Q: The target is a cupin domain-containing protein from Pseudomonadota: MSTSKPKIACSHLADSQWERKGLRGFLEYRDLGVVEATEGRFGANVGRAFQAFKPGADAPMHYHTVGFHLTYVLKGWSRSYYEGLGEVVLRAGDCLTYEGEIPQAHLEYSEDFEVLQVTMPADFPTVPIDRK
The starting antibody Fv is: VH: DVQLQESGPSLVKPSQTLSLTCSVTGDSIRFRFWSWIRKFPGNRLEYMGYVFTSKRKYYNPSLKSRISITRDTSKNQYYLDLNSVTTEDTATYYCANINLSYWGQGTLVTVSA VL: DIVLTQSPATLSVTPGNSVSLSCRASQSIYYRLHWYQQKSHESPRLLIKYADTLVSGIPSRFSGSGSGTDFTLSINSVETEDFGMYFCQQSLFVPYTFGGGTKLEIK
Where do they meet?

A: The site includes the target's Arg20–Gly25, Glu39–Arg41, Thr65–Gly67, Glu99–Glu101 and Met120–Pro128, mostly in loops. Antibody residues are marked VH or VL and numbered sequentially along each chain; unmarked residues are the target's. All structures and outcomes here are computed from predicted interfaces, not measured.

Q: The first design changes VH arginine 32 to isoleucine, VH isoleucine 98 to valine and VL arginine 32 to isoleucine. The old residues respectively hydrogen-bond to Glu39's backbone, pack on Asp123 and Pro125, and touch Leu23. Is it predicted to outperform the start?

A: No, it underperforms badly, with no reliable pose. Isoleucine cannot supply a side-chain hydrogen bond, which may contribute.

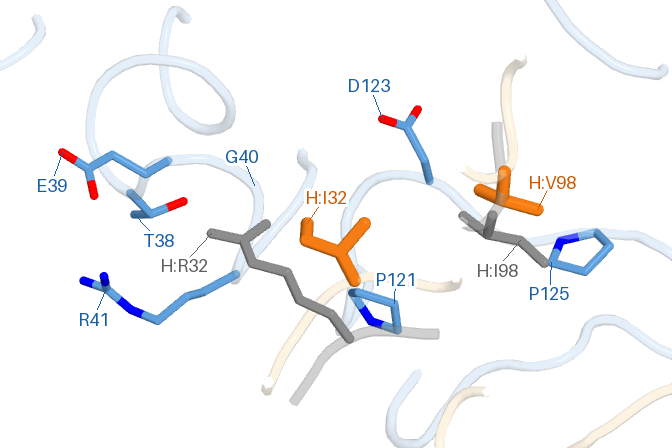
VH arginine 32 to isoleucine and isoleucine 98 to valine near Glu39 and Asp123, with old side chains gray, new orange and target blue. These views use one predicted model apiece and draw its polar contacts as dashes; the text follows the consensus of the predictions, so the two can differ.

Q: Next, VH tyrosine 50 to arginine and VH isoleucine 98 to threonine. The tyrosine hydrogen-bonds to Thr65, and both pack on Pro125. Does the model show lost affinity?

A: Yes, a large loss, and placement is uncertain. Polar replacements probably suit the proline ring poorly.

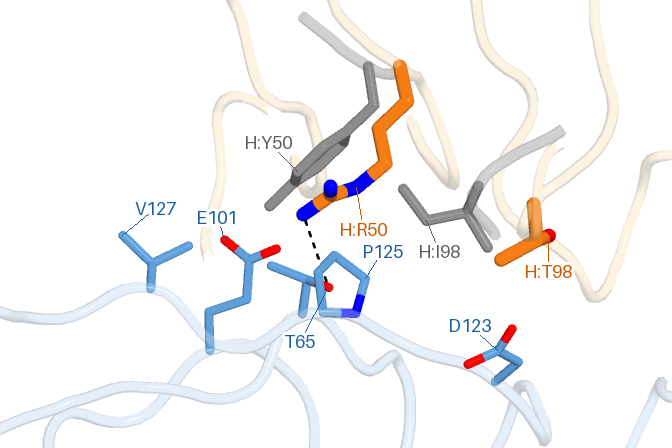
VH tyrosine 50 to arginine and isoleucine 98 to threonine near Thr65 and Pro125.

Q: Are VH phenylalanine 31 to leucine, against Met120, and VL tyrosine 31 to methionine, against Lys21, likely to strengthen predicted binding?

A: Yes, and this becomes the incumbent, the best design so far. Both contacts persist, and VL Tyr50 joins in on Lys21. Flexible nonpolar chains may fit more easily than rings.

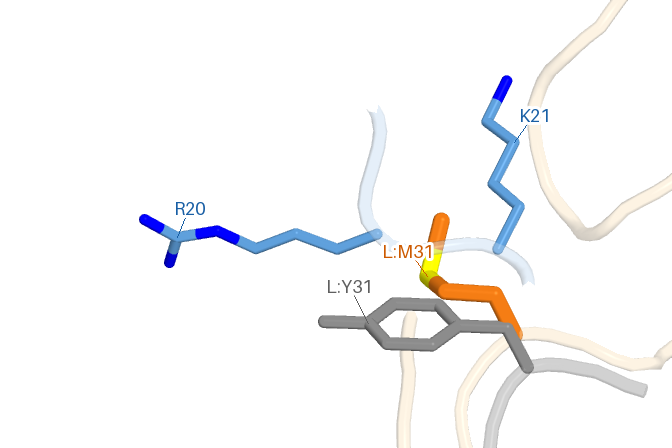
VL tyrosine 31 to methionine beside Arg20 and Lys21.

Q: VH phenylalanine 33 to isoleucine comes with VL tyrosine 30 to asparagine and VL arginine 32 to lysine. The phenylalanine covers Thr65, Pro121, Phe124 and Pro125; the tyrosine touches Leu23 and Gly25, the arginine Gly22 and Leu23. Which way does predicted affinity move?

A: Upward, so all three carry forward. The isoleucine keeps all but Pro125, the asparagine hydrogen-bonds to Leu23's backbone, and the lysine touches Gly22. VH Arg32 also bonds to Gly40's backbone, and VL Phe93 reaches Leu23. Smaller side chains may let the loops settle together.

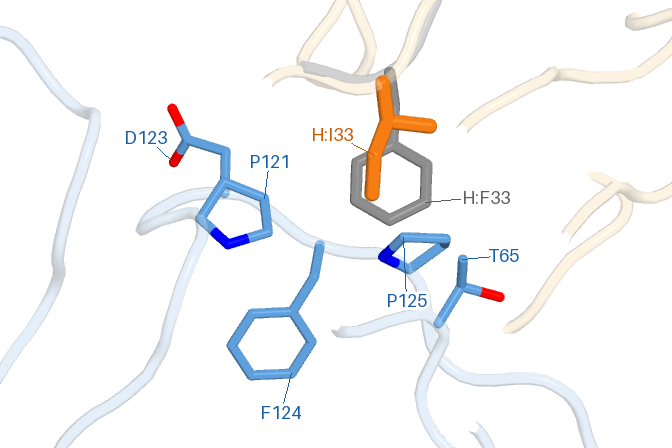
VH phenylalanine 33 to isoleucine among Thr65, Pro121 and Phe124.

Q: VH tyrosine 50 to phenylalanine and VL asparagine 30 to tyrosine replace the hydrogen-bond partners of Thr65 and Leu23. Is this the better predicted binder?

A: No, worse. The phenylalanine still packs and the tyrosine touches Gly22, but both bonds vanish, along with the recently gained Gly40 and Leu23 contacts. The missing VH hydroxyl is a plausible contributor.

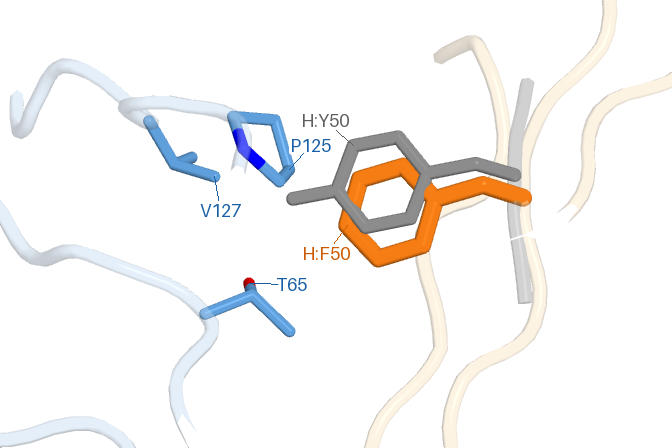
VH tyrosine 50 to phenylalanine beside Thr65 and Pro125.

Q: Take VH arginine 32 to serine, at the Glu39–Gly40 backbone, and VH isoleucine 33 to lysine, against Thr65, Pro121 and Phe124. Does that outperform the incumbent in prediction?

A: No, it falls far short and finds no dependable pose. Serine may be too short, and lysine would bring charge into a largely nonpolar patch.

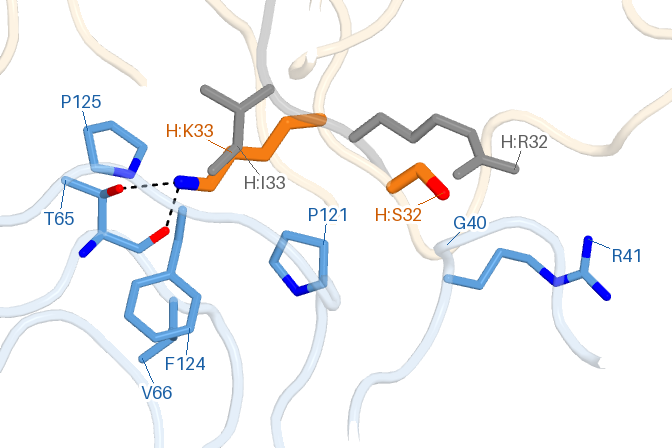
VH arginine 32 to serine and isoleucine 33 to lysine near Gly40 and Phe124.

Q: Do VH tyrosine 58 to leucine, on Val127, and VL tyrosine 50 to leucine, on Lys21, cost predicted affinity?

A: Yes. Each leucine keeps its partner, so the contacts leave the loss unexplained.

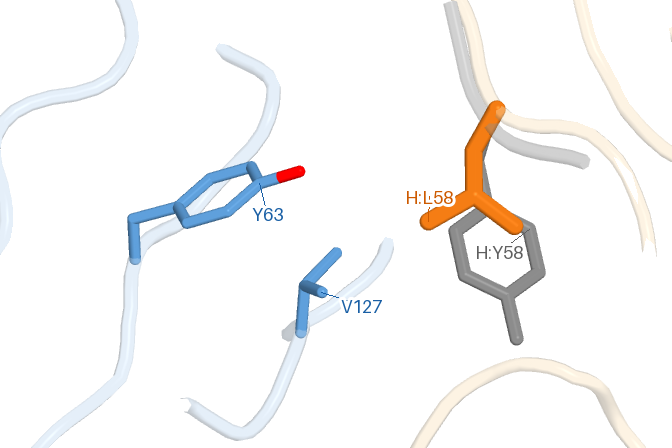
VH tyrosine 58 to leucine near Tyr63 and Val127.

Q: VL leucine 92 to methionine accompanies VL tyrosine 96 to phenylalanine. The leucine packs on Leu23; the tyrosine grazes Phe124 and Pro125. Is stronger binding expected?

A: No, much weaker. These mild edits leave no trustworthy pose, and the old contacts do not reveal why.

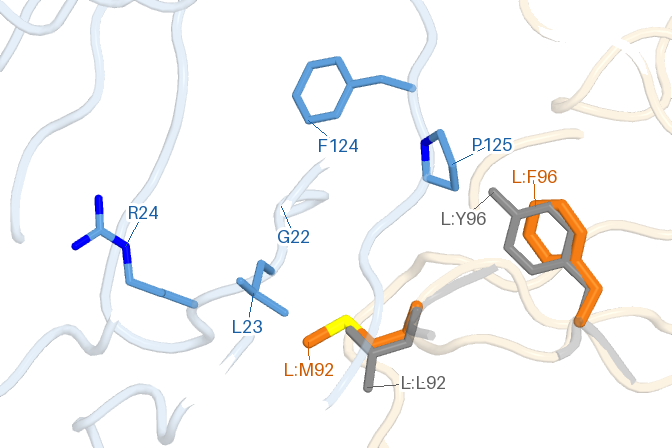
VL leucine 92 to methionine and tyrosine 96 to phenylalanine, overlaid on the incumbent's pose near Leu23 and Pro125.

Q: Where does predicted affinity go with VH isoleucine 33 to leucine, in the Thr65–Pro121–Phe124 patch, and VL tyrosine 96 to aspartate, at its edge?

A: Sharply downward, with the pose unresolved. VL Tyr96 may support the interface indirectly, perhaps where VH meets VL, though leucine's shape could also matter.

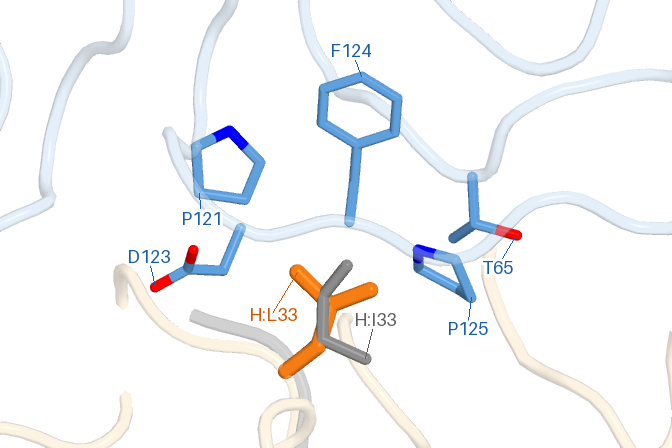
VH isoleucine 33 to leucine, overlaid on the incumbent's pose near Pro121 and Phe124.

Q: Consider VH arginine 56 to isoleucine and VH lysine 57 to phenylalanine. The arginine bonds to Val66's backbone and packs on Gly100 and Glu101; the lysine brushes Glu101. Is this predicted to bind better?

A: No, comparably, so the incumbent stays. The isoleucine touches only Glu101 and the phenylalanine nothing steadily, suggesting that neither positive charge is essential.

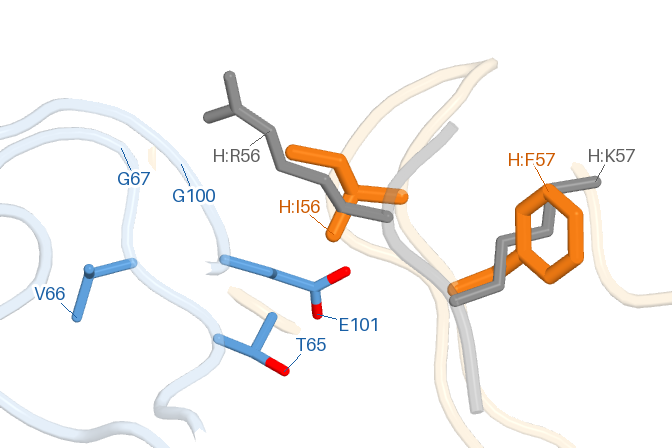
VH arginine 56 to isoleucine and lysine 57 to phenylalanine near Val66 and Glu101.

Q: VH tyrosine 50 to leucine replaces the ring on Thr65 and Pro125; VL phenylalanine 93 to isoleucine replaces the one on Leu23, Thr126 and Pro128. Does the modelled design outperform the incumbent?

A: No, it underperforms heavily. The leucine loses Thr65 entirely, the isoleucine loses Leu23, and the Gly40 bond and Gly22 contact go too. The smaller residues probably cannot span these surfaces.

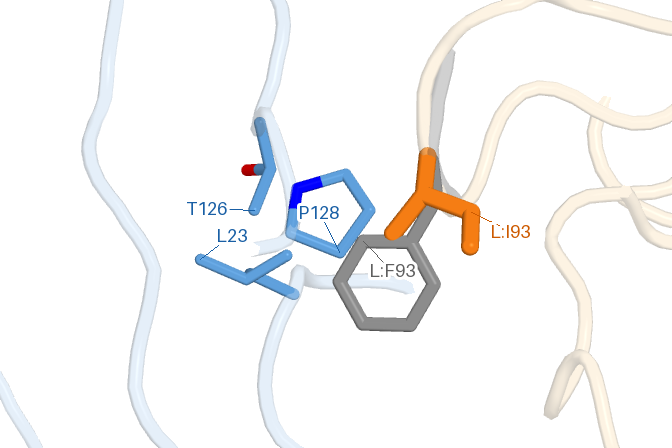
VL phenylalanine 93 to isoleucine near Leu23, Thr126 and Pro128.

Q: In VL, take asparagine 30 to glutamine, methionine 31 to glutamine and tyrosine 96 to methionine. The originals respectively bond to Leu23, pack on Arg20 and Lys21, and skim Phe124 and Pro125. Is predicted affinity lost?

A: Yes, severely, and no credible pose emerges. Suspicion again falls on replacing VL Tyr96, though that edit is never isolated.

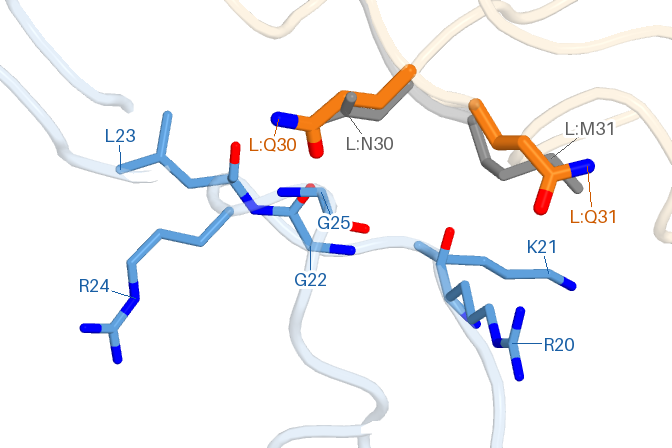
VL asparagine 30 and methionine 31 to glutamine, overlaid on the incumbent's pose near Lys21 and Leu23.

Q: VH tyrosine 50 to glutamate, at Thr65 and Pro125, joins VL valine 94 to threonine. The valine packs on Val127 and bonds backbone to backbone with Thr126. Is predicted binding likely to strengthen?

A: No, it weakens greatly, and the model cannot place the antibody confidently. Both edits add polarity against nonpolar partners, which is probably costly.

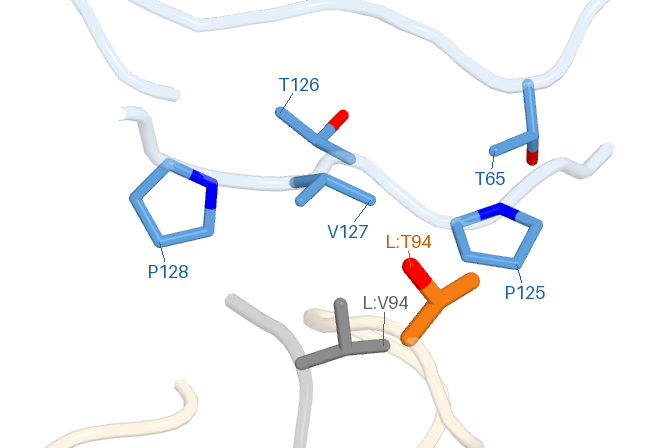
VL valine 94 to threonine beside Thr126 and Val127.

Q: Which direction does predicted affinity take with VH tyrosine 58 to phenylalanine, on Val127, and VL asparagine 30 to glutamine, at Leu23's backbone?

A: Downward. The phenylalanine has no stable contact, the glutamine only skims Gly22–Gly25, and other contacts with Gly22, Leu23 and Gly40 disappear. Weaker packing on both sides may be responsible.

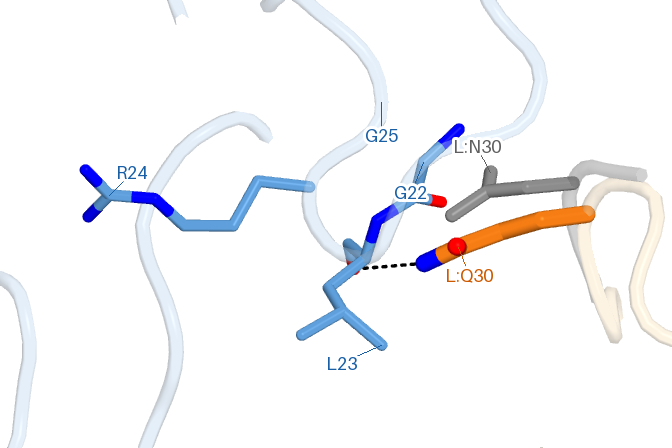
VL asparagine 30 to glutamine along Gly22–Gly25.

Q: Do VH arginine 32 to asparagine, at Glu39 and Gly40, and VL phenylalanine 93 to threonine, on Leu23, Thr126 and Pro128, make a better predicted binder?

A: No, a far worse one, without a settled pose. Both replacements may lack the necessary reach.

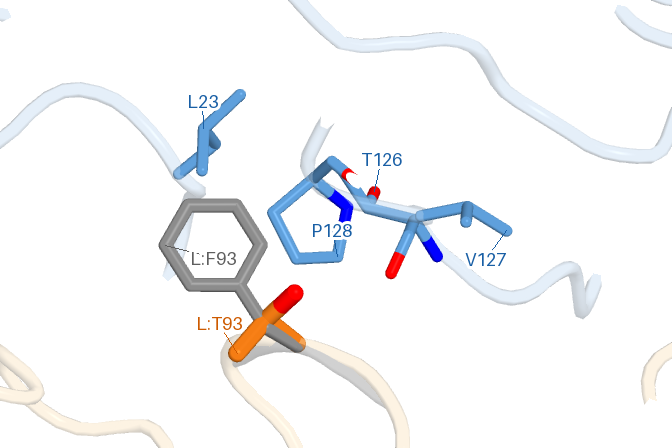
VL phenylalanine 93 to threonine, overlaid on the incumbent's pose near Leu23 and Pro128.

Q: VH arginine 32 to lysine comes with VL asparagine 30 to histidine. The arginine bonds to the Glu39–Gly40 backbone near Arg41's like charge; the asparagine bonds to Leu23. Is this predicted to outperform the incumbent?

A: Yes, and it takes over. The lysine keeps the Glu39 bond and packs on Gly40, while the histidine rests on Gly25. The Gly40 and Leu23 hydrogen bonds go, so neither seems essential. Relieved repulsion from Arg41 may explain the gain.

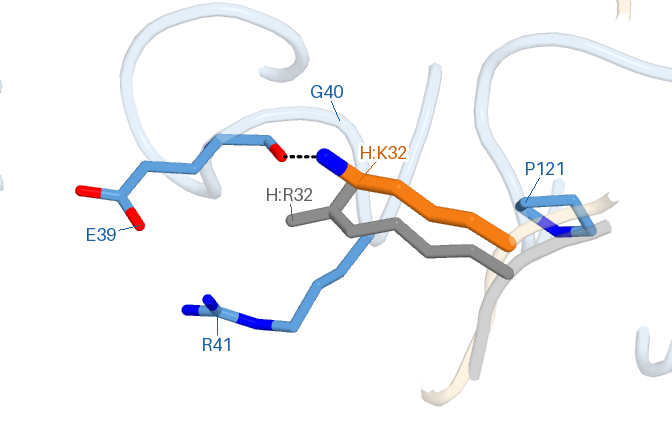
VH arginine 32 to lysine near Glu39, Gly40 and Arg41.

Q: Which design is best overall?

A: That one, predicted to bind far better than the start, with a confident interface: VH: DVQLQESGPSLVKPSQTLSLTCSVTGDSIRLKIWSWIRKFPGNRLEYMGYVFTSKRKYYNPSLKSRISITRDTSKNQYYLDLNSVTTEDTATYYCANINLSYWGQGTLVTVSA VL: DIVLTQSPATLSVTPGNSVSLSCRASQSIHMKLHWYQQKSHESPRLLIKYADTLVSGIPSRFSGSGSGTDFTLSINSVETEDFGMYFCQQSLFVPYTFGGGTKLEIK

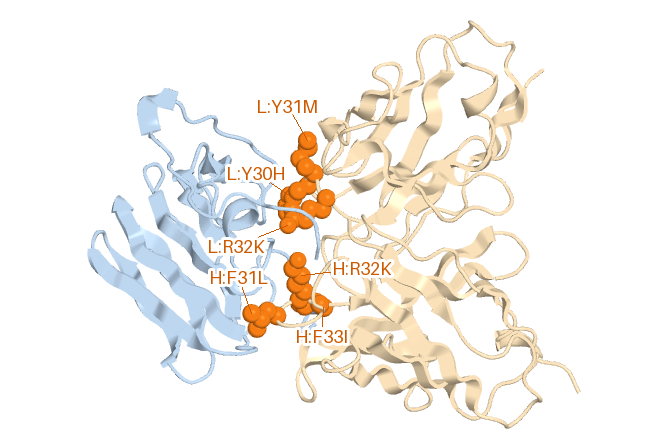
The final complex, target pale blue and antibody pale orange, with changed side chains as orange spheres.

Q: What does this target want from a binder?

A: The predictions favor nonpolar packing around Thr65 and Met120–Pro128, from VH Leu31, Ile33, Phe52 and Ile98 and VL Phe93 and Val94. They favor tyrosine at VH 50, packing and hydrogen-bonding at once, and a long donor at VH 32 for Glu39's backbone, with lysine in the best design. VH Asn99 bonds to Asp123. Lys21 meets VL Met31 and Tyr50, a salt bridge from VL Asp52 and a hydrogen bond from VL Thr53. VL His30 and Lys32 cover Gly25 and Leu23, while VH 56 and 57 look tolerant.

They disfavor charged or polar replacements in the nonpolar patch, short residues at VH 32, and replacing VH Tyr50, VH Tyr58, VL Phe93 or VL Tyr96. Because edits always come in groups, each single-position preference remains an inference.